The target was a Bet v I/major latex protein domain-containing protein from Eucalyptus, possibly represented here by a single domain. The site of interest comprised its N-terminal strand, a helix near its C-terminus and the adjoining loops.

Target sequence: MAVRGKMEVEVDLKSSADQFYGFFRNTPHHLPTACTDLHAGEIHEGEWHTEGSIRKWTYSVEGKKETFKEKIQFDDKNKIVTHGGIEGEVFNYYKSYTAIWQAVHKDGGPDVVKVIIEYEKLNESMPHPVIYIDFLVNMTKDIDAHLVKA

Starting minibinder, 64 residues: MTSREEELERALRAVFGDPEDLRPRTFWFVDKDGRKIRLTIRTDDPDSVIDVSELVRFIERLAQ

Computed backbone of the complex, before any changes:
């Protein structure tokens, strides 16, 4: 029996929602430069800034190198970037896996980013994606730190 | 396991420890840089239990 779930982490930004979203939207090929555990990114179909483009990332999680092939979607109005999983080691555990960032402007406090994994486990014995949400949160902090130094 | 980790595990069990409660619940903490981190977990399977020890490791990495 499959298990569907959602893990969401909200992270206060030191940069702004516009800066954070803009980095993903306009310069995603710089992500490996900003992030310690993200090593490389390749365009496989389309272009980096084009809706529906296919890209492949190489990264480390729990000391192991993995790859993730994705189809990208953008929602510029809501500042959402959706990384729809196609291939990769995450599919050793999950039937479906989508990583989402949403940058949100807040009045009266720091802007935030929501980091979300939507998933369906292959079966009940598979772990929830705690190691992957940890990786994505650290990636988010690395991006934010990069933006405030720039 | 340190006493700080034991306190964290207890707090996480108070928030996430009821497998019968499928409502989204949020746990927040402050990381080592003073940044608020808010974690929300939801599943649609009442037989699925979040491993609190995995959450302790996740939080400890960010808080320390």
């Amino acid at each position: 029996m499959a298990v569907r779930g959602k893990m969401e982490v909200e992270v206060d930004l030191k940069s702004s929602a516009d800066q954070f979203y803009g980095f993903f939207r306009n310069t995603p090929h710089h992500l490996p430069t900003a992030c310690t555990d993200l090593h490389a990114g390749e365009i496989h179909e389309g272009e980096w800034h084009t809706e529906g483009s296919i890209r492949k990332w190489t990264y480390s999680v729990e000391g192991k190198k993995e790859t993730f092939k994705e189809k990208i979607q953008f929602d510029d109005k809501n500042k959402i970037v959706t990384h729809g999983g196609i291939e990769g080691e995450v599919f050793n555990y999950y039937k479906s896996y989508t990583a989402i960032w949403q940058a949100v402007h807040k009045d009266g406090g720091p802007d935030v980013v929501k980091v979300i994994i939507e998933y369906e486990k292959l079966n009940e014995s598979m772990p929830h994606p705690v190691i992957y949400i940890d990786f994505l949160v650290n990636m988010t902090k690395d991006i934010d730190a990069h933006l405030v130094k720039a | 396991m340190t006493s700080r980790e034991e306190e964290l595990e207890r707090a996480l069990r108070a928030v996430f420890g009821d497998p019968e409660d499928l409502r989204p619940r949020t746990f927040w903490f402050v990381d080592k840089d003073g940044r608020k981190i808010r974690l929300t977990i939801r599943t649609d399977d009442p037989d699925s239990v979040i491993d609190v020890s995995e959450l302790v490791r996740f939080i400890e990495r960010l808080a320390q």

Nothing was measured: all structures and effects on binding were computed predictions. Every change was made to the binder, starting each round from the running best.

## Round 1: L39D/R57F

The starting design had no reliable placement on the target, so no contacts could be assigned to its Leu39 (second strand) or Arg57 (second helix). L39D/R57F was predicted to make a looser binder and was dropped. The variant's placement was also uncertain, leaving no structural explanation.

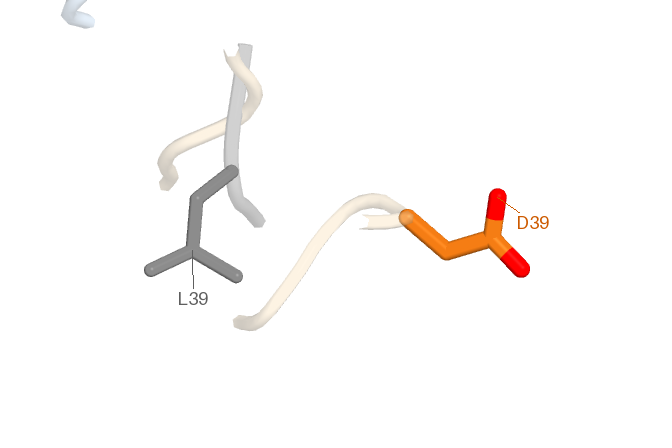
L39D, with the old binder laid onto the new pose, the old side chain gray and the new orange; target residues, blue in close-ups, are too distant to appear. Each close-up shows one of several predicted models, with close polar atoms joined by dashes; the text counts only contacts that most of the models share.

## Round 2: D45N/R61K

Binder Asp45, in a loop, and Arg61, in the second helix, likewise had no assignable partners. The pair D45N/R61K improved predicted binding and became the running best. Asn45 now rested against target Val3, and Lys61 formed a salt bridge with target Asp134. Either change, or both, may have helped settle the binder on the site.

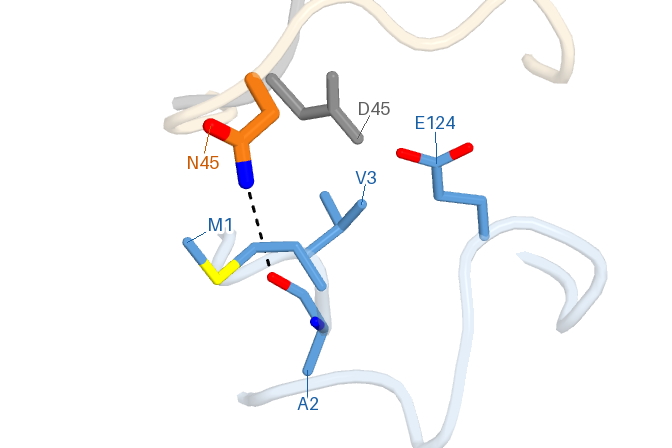
D45N beside target Met1, Ala2, Val3 and Glu124.

## Round 3: I37M/S48E

Binder Ile37, in the second strand, only grazed target Val9 and Glu10, while loop residue Ser48 had no lasting contact. With I37M/S48E, modelled binding improved greatly over the running best, and both changes were kept.

Met37 packed against target Val9, Val137 and Lys141. Glu48 lay against target Val3 and His128, hydrogen-bonded to that histidine and formed a salt bridge with target Lys121. Elsewhere, binder Phe58 gained target Val9 and Val130, although binder Asp33 lost its salt bridge to target Lys141. Both longer side chains plausibly reached surfaces their predecessors could not, but their contributions were not separated.

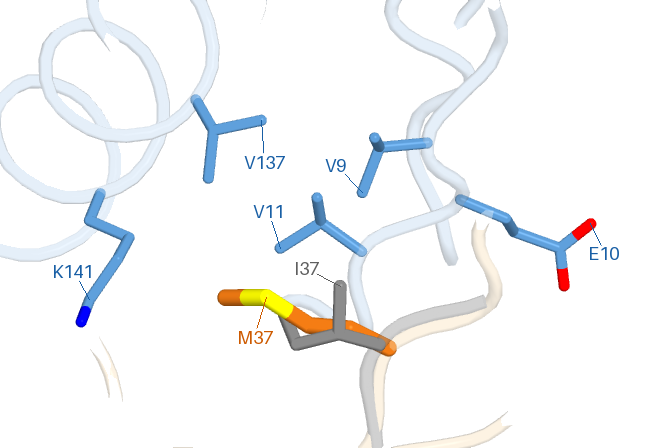
I37M among target Val9, Glu10, Val11, Val137 and Lys141.

## Round 4: D47R

Binder Asp47 sat in a loop without a persistent target partner. Applied to the running best, D47R favored predicted binding and was carried forward. Arg47 had no persistent partner either, so direct contacts did not explain the benefit of this charge reversal.

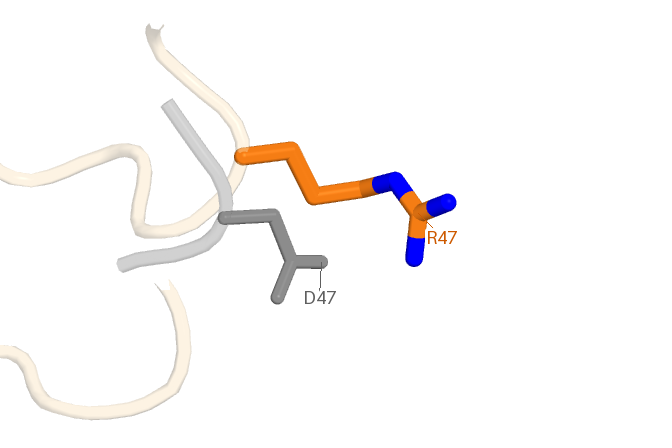
D47R, with no target residue near enough to be drawn.

## Round 5: I41V/D44E

Binder Ile41, in the second strand, touched target Met7, and loop residue Asp44 packed against target Arg4 and hydrogen-bonded to its backbone. Relative to the running best, I41V/D44E did not appreciably alter the computed association and was not kept. Val41 retained Met7, while Glu44 added a salt bridge to Arg4 and contact with target Ala2. Lost packing at binder Asn45 and Glu48 may have offset these gains.

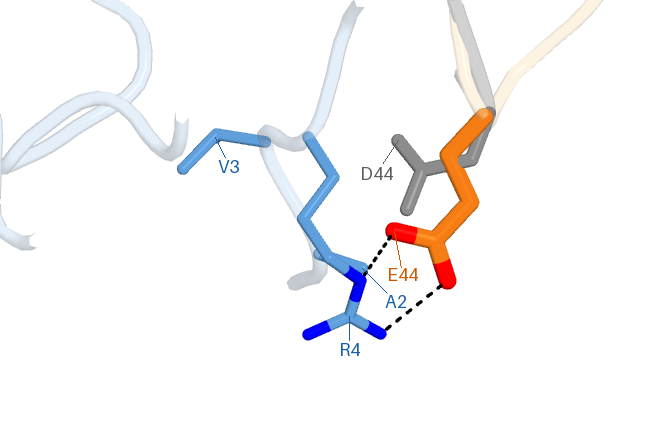
D44E beside target Ala2, Val3 and Arg4.

## Round 6: P19N/T43L

Binder loop residue Pro19 had no stable target contact, and Thr43, ending the second strand, merely brushed target Val3, Arg4, Gly5, Tyr119 and His128. P19N/T43L was predicted to make a tighter binder and became the running best. Leu43 packed against His128, whereas Asn19 remained unengaged. The larger nonpolar side chain against the histidine ring was a plausible cause, though an indirect effect of Asn19 could not be excluded.

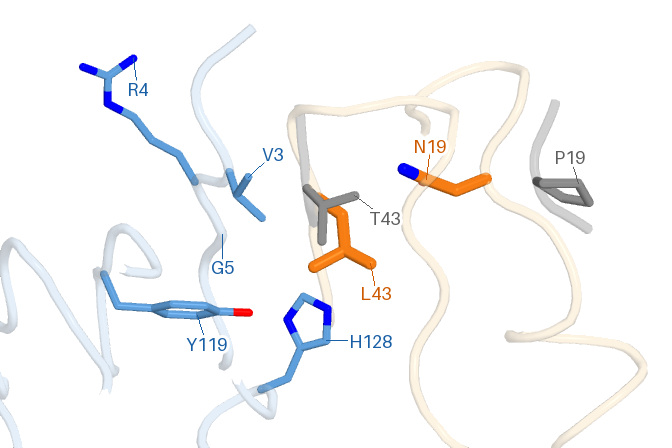
T43L and P19N, with target Val3, Arg4, Gly5, Tyr119 and His128.

## Round 7: K36R

Binder Lys36, in the second strand, shared a backbone hydrogen bond with target Asp12. K36R tended to leave predicted binding alone and was not adopted. Arg36 preserved both the bond and the positive charge, which probably explained the tolerance.

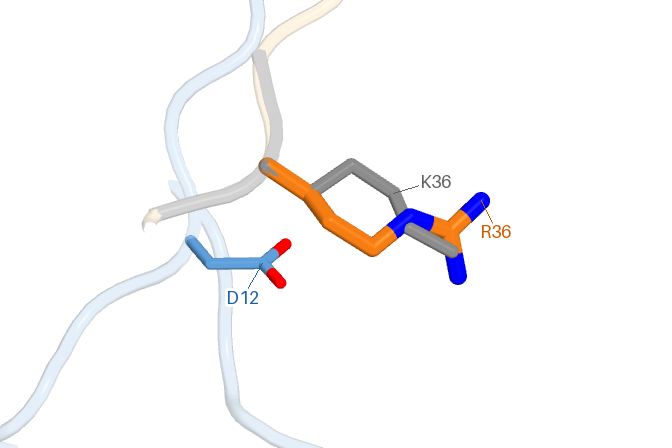
K36R beside target Asp12.

## Round 8: R4H/K36R

Binder Arg4, in the first helix, had no regular target partner, while Lys36 paired with the backbone of target Asp12. With R4H/K36R, modelled binding held steady versus the running best, which stayed in place. His4 made no lasting contact and Arg36 kept the backbone bond, consistent with an undisturbed interface.

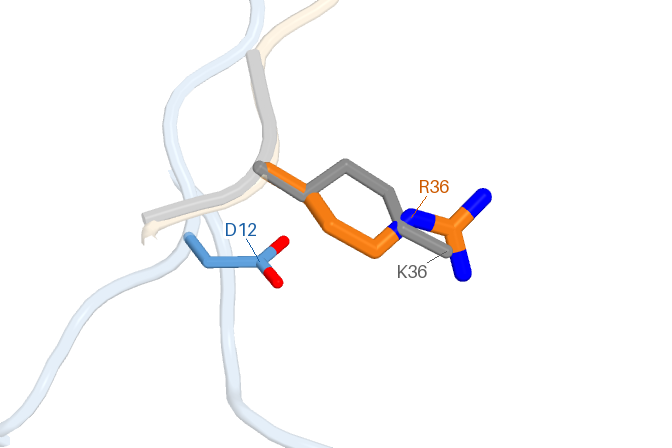
The K36R change with target Asp12.

## Round 9: E7D/E54V

Binder Glu7, in the first helix, did not consistently touch the target; Glu54, in the second, lay against target Val130. Applied to the running best, E7D/E54V was roughly neutral for predicted binding and was set aside. Asp7 stayed unengaged and Val54 still met Val130, suggesting that this contact needed no charge. Binder Phe58 lost target Val137 without evident net cost.

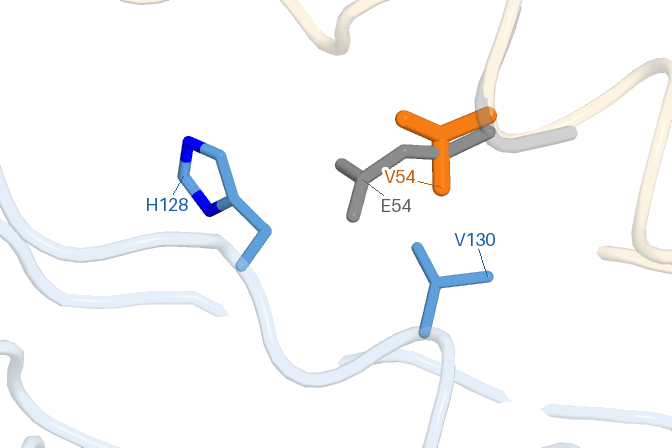
E54V near target His128 and Val130.

## Round 10: I41V/R42I

In the binder's second strand, Ile41 touched target Met7 and Arg42 shared a backbone hydrogen bond with target Lys6. Relative to the running best, I41V/R42I greatly weakened the computed association and was rejected.

Both interactions survived, and Ile42 added packing against Lys6. However, binder Met37 lost target Val137, and binder Glu54 and Leu55 lost target Val130, suggesting poorer seating on the target helix. The tolerance of I41V in round 5 cast suspicion on R42I, but that change was never tested alone.

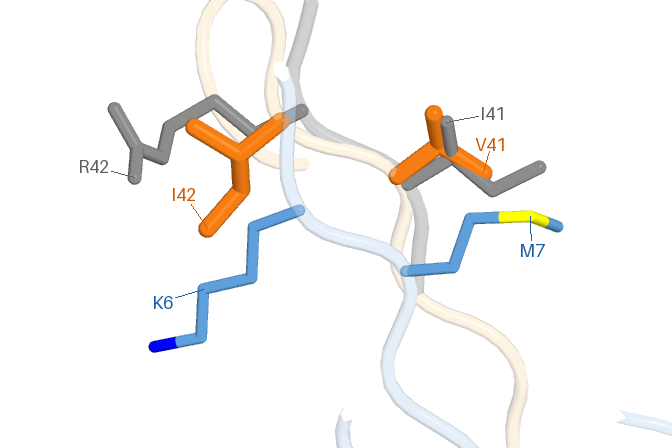
R42I and I41V beside target Lys6 and Met7.

## Round 11: E54V/L62M

On the binder's second helix, Glu54 contacted target Val130 and Leu62 contacted target Val137. E54V/L62M was expected to make the binder neither tighter nor looser and was not retained. Both new residues kept those partners, with methionine apparently supplying nonpolar surface much as leucine had.

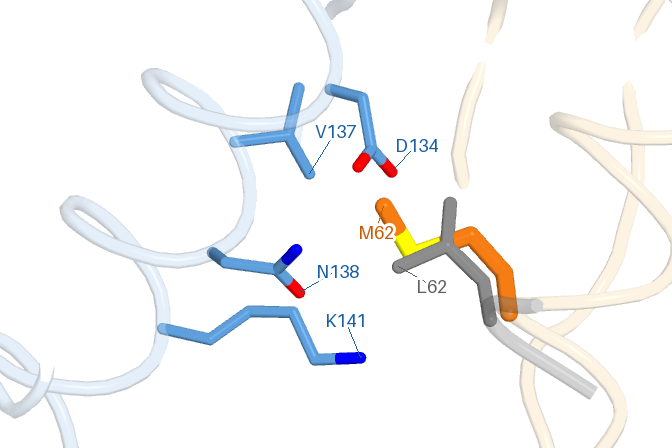
L62M near target Asp134, Val137, Asn138 and Lys141.

## Round 12: R38M

Binder Arg38, in the second strand, packed against target Glu10, bonded to its backbone and formed salt bridges with it and target Asp12. R38M left predicted binding about the same, and the running best stood. Met38 kept the packing and backbone bond but neither salt bridge. Those charge pairs probably contributed little net benefit, as is common where water competes for them.

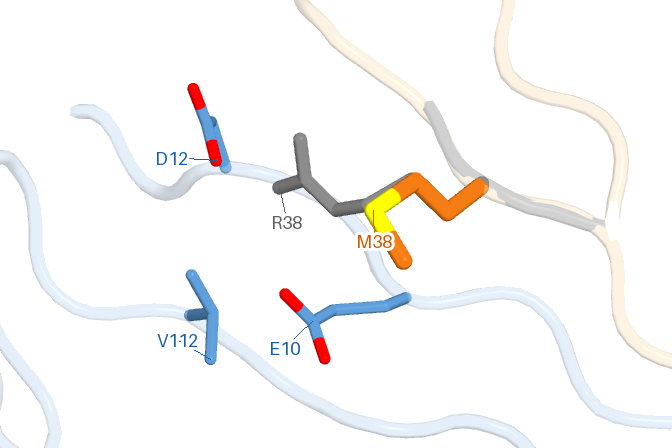
R38M with target Glu10, Asp12 and Val112.

## Round 13: D44E/N45D

Binder loop residue Asp44 met target Arg4 through packing and a backbone bond, while Asn45 skimmed target Met1, Ala2 and Glu124. With D44E/N45D, computed binding held steady versus the running best, and neither change was kept. Glu44 preserved both Arg4 interactions. Asp45 brought a negative charge near Glu124, apparently tolerable at this edge of the interface.

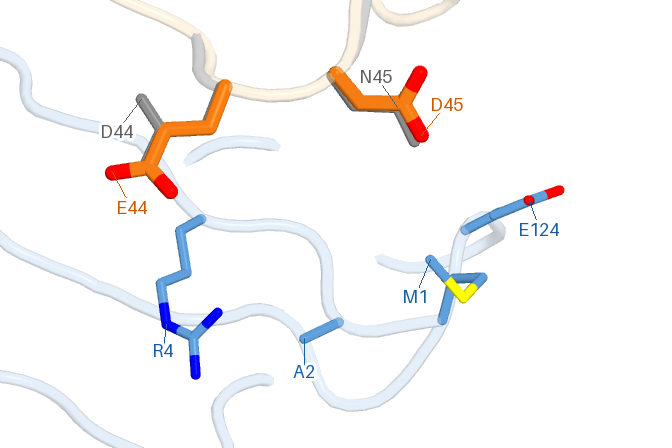
D44E and N45D near target Met1, Ala2, Arg4 and Glu124.

## Round 14: E54V/F58L

In the binder's second helix, Glu54 touched target Val130, and Phe58 spanned target Val9, Val130, Ile133, Asp134 and Val137. Applied to the running best, E54V/F58L strongly disfavored predicted binding and was discarded.

Val54 kept its partner, but Leu58 reached only Val130 and Ile133. Binder Met37 also lost target Val137, and binder Leu55 lost target Val130. Since E54V had been tolerated in other pairs, the likelier cause was that leucine could not fill the aromatic ring's space between the target's strand and helix.

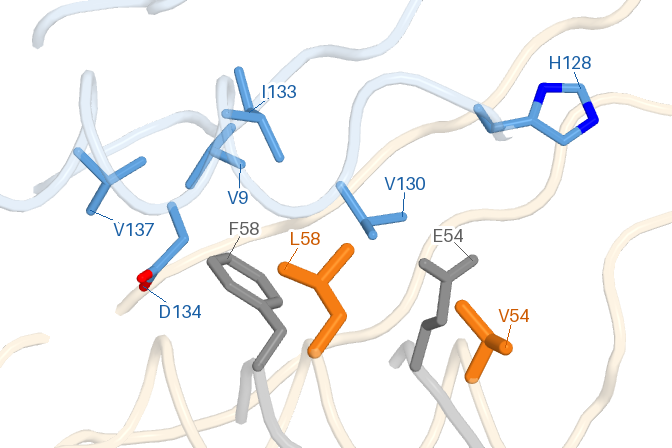
F58L and E54V with target Val9, His128, Val130, Ile133, Asp134 and Val137.

## Round 15: K36R/F58L

Binder Lys36 bonded to the backbone of target Asp12, and Phe58 bridged the target's strand and helix. Relative to the running best, K36R/F58L sharply weakened the modelled association and was dropped. Arg36 kept its bond, but Leu58 missed target Val9 and Val137, and binder Met37 and Leu55 suffered the same losses as in round 14. Because K36R alone had been neutral, the result further implicated removal of the ring.

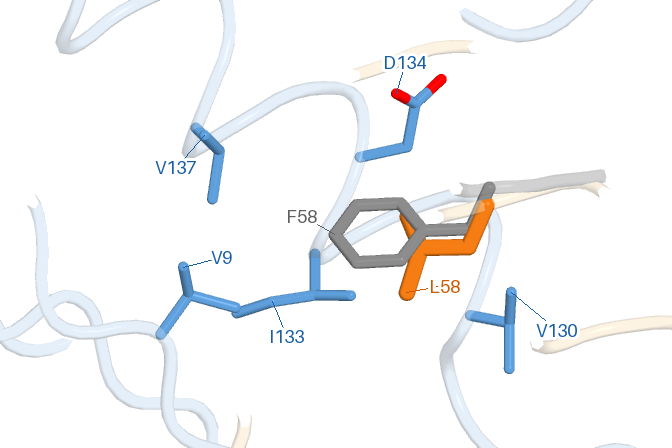
F58L among target Val9, Val130, Ile133, Asp134 and Val137.

## Round 16: L55F

Binder Leu55, in the second helix, rested against target Val130. L55F was predicted to make a far looser binder than the running best and was rejected. Phe55 kept Val130 and added target Met7, while binder Glu48 lost target Val3. The bulkier ring may have crowded the interface, although the contacts alone did not explain so large a penalty.

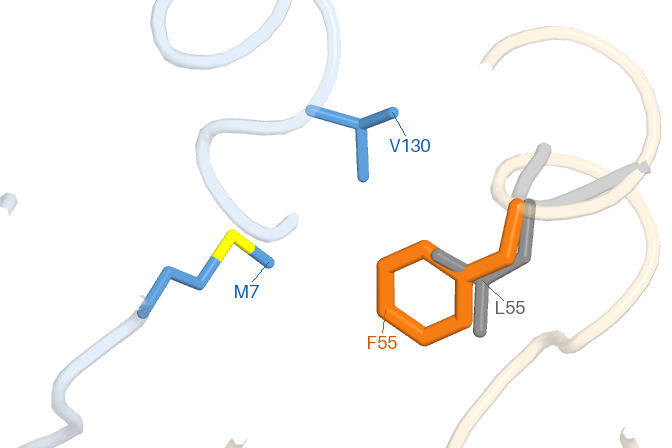
L55F beside target Met7 and Val130.

## Round 17: R35E/K36E

Binder Arg35, in the second strand, packed against target Val11, formed a salt bridge with target Asp144 and lay near target Lys14. Both it and binder Lys36 hydrogen-bonded to the backbone of target Asp12. The double charge reversal R35E/K36E worsened predicted binding and was not kept.

Glu35 faced the like charge of Asp12, both hydrogen bonds and the salt bridge disappeared, and binder Met37 and Phe58 lost some packing. A new salt bridge from binder Asp33 to target Lys14 evidently did not compensate. Two glutamates probably suited this largely acidic patch poorly.

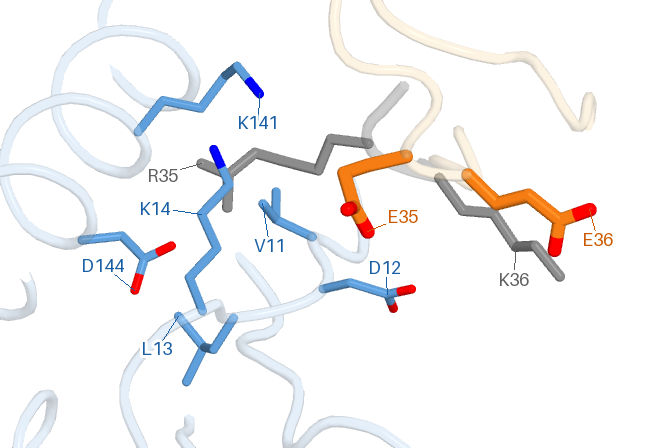
R35E and K36E with target Val11, Asp12, Leu13, Lys14, Lys141 and Asp144.

## The final design

The overall best was the round 6 design, carrying P19N/I37M/T43L/D45N/D47R/S48E/R61K. It had a confidently modelled interface and far better predicted binding than the start.

Final sequence: MTSREEELERALRAVFGDNEDLRPRTFWFVDKDGRKMRLTIRLDNPREVIDVSELVRFIEKLAQ

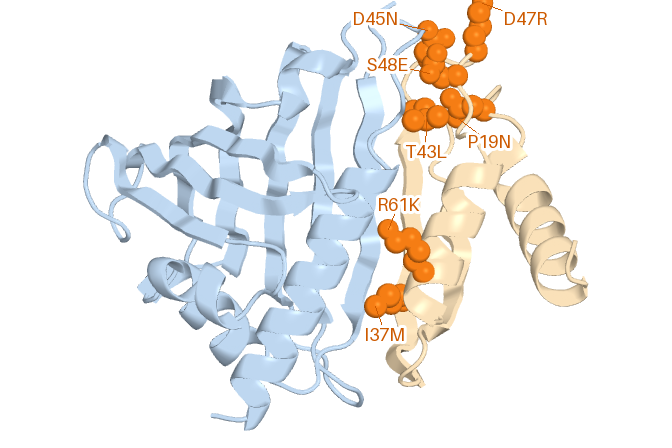
The final complex, with the target pale blue, the binder pale orange and side chains that differ from the start as orange spheres.

The predictions favored a binder that paired a strand with the target's N-terminal strand and covered the neighboring helix with nonpolar side chains. Binder positions 36, 38, 40, 42 and 44 made backbone bonds to target Asp12, Glu10, Glu8, Lys6 and Arg4, respectively. Flexible Met37 and aromatic Phe58 on the binder each linked target Val9 and Val137, supported by leucine at 55 and leucine or methionine at 62. At one end, the favored design set nonpolar Leu43 and acidic Glu48 against target His128, with Glu48 also reaching target Lys121. It also matched basic residues at 35 and 61 to target Asp144 and Asp134, although none of these four positions was tested alone. Arginine at binder position 47 helped for no visible reason.

Binder positions 36, 38, 44 and 54 accepted replacements that preserved their backbone bonds or packing. The predictions argued against shrinking Phe58 to leucine, enlarging Leu55 to phenylalanine, combining Val41 with Ile42, or making both 35 and 36 acidic.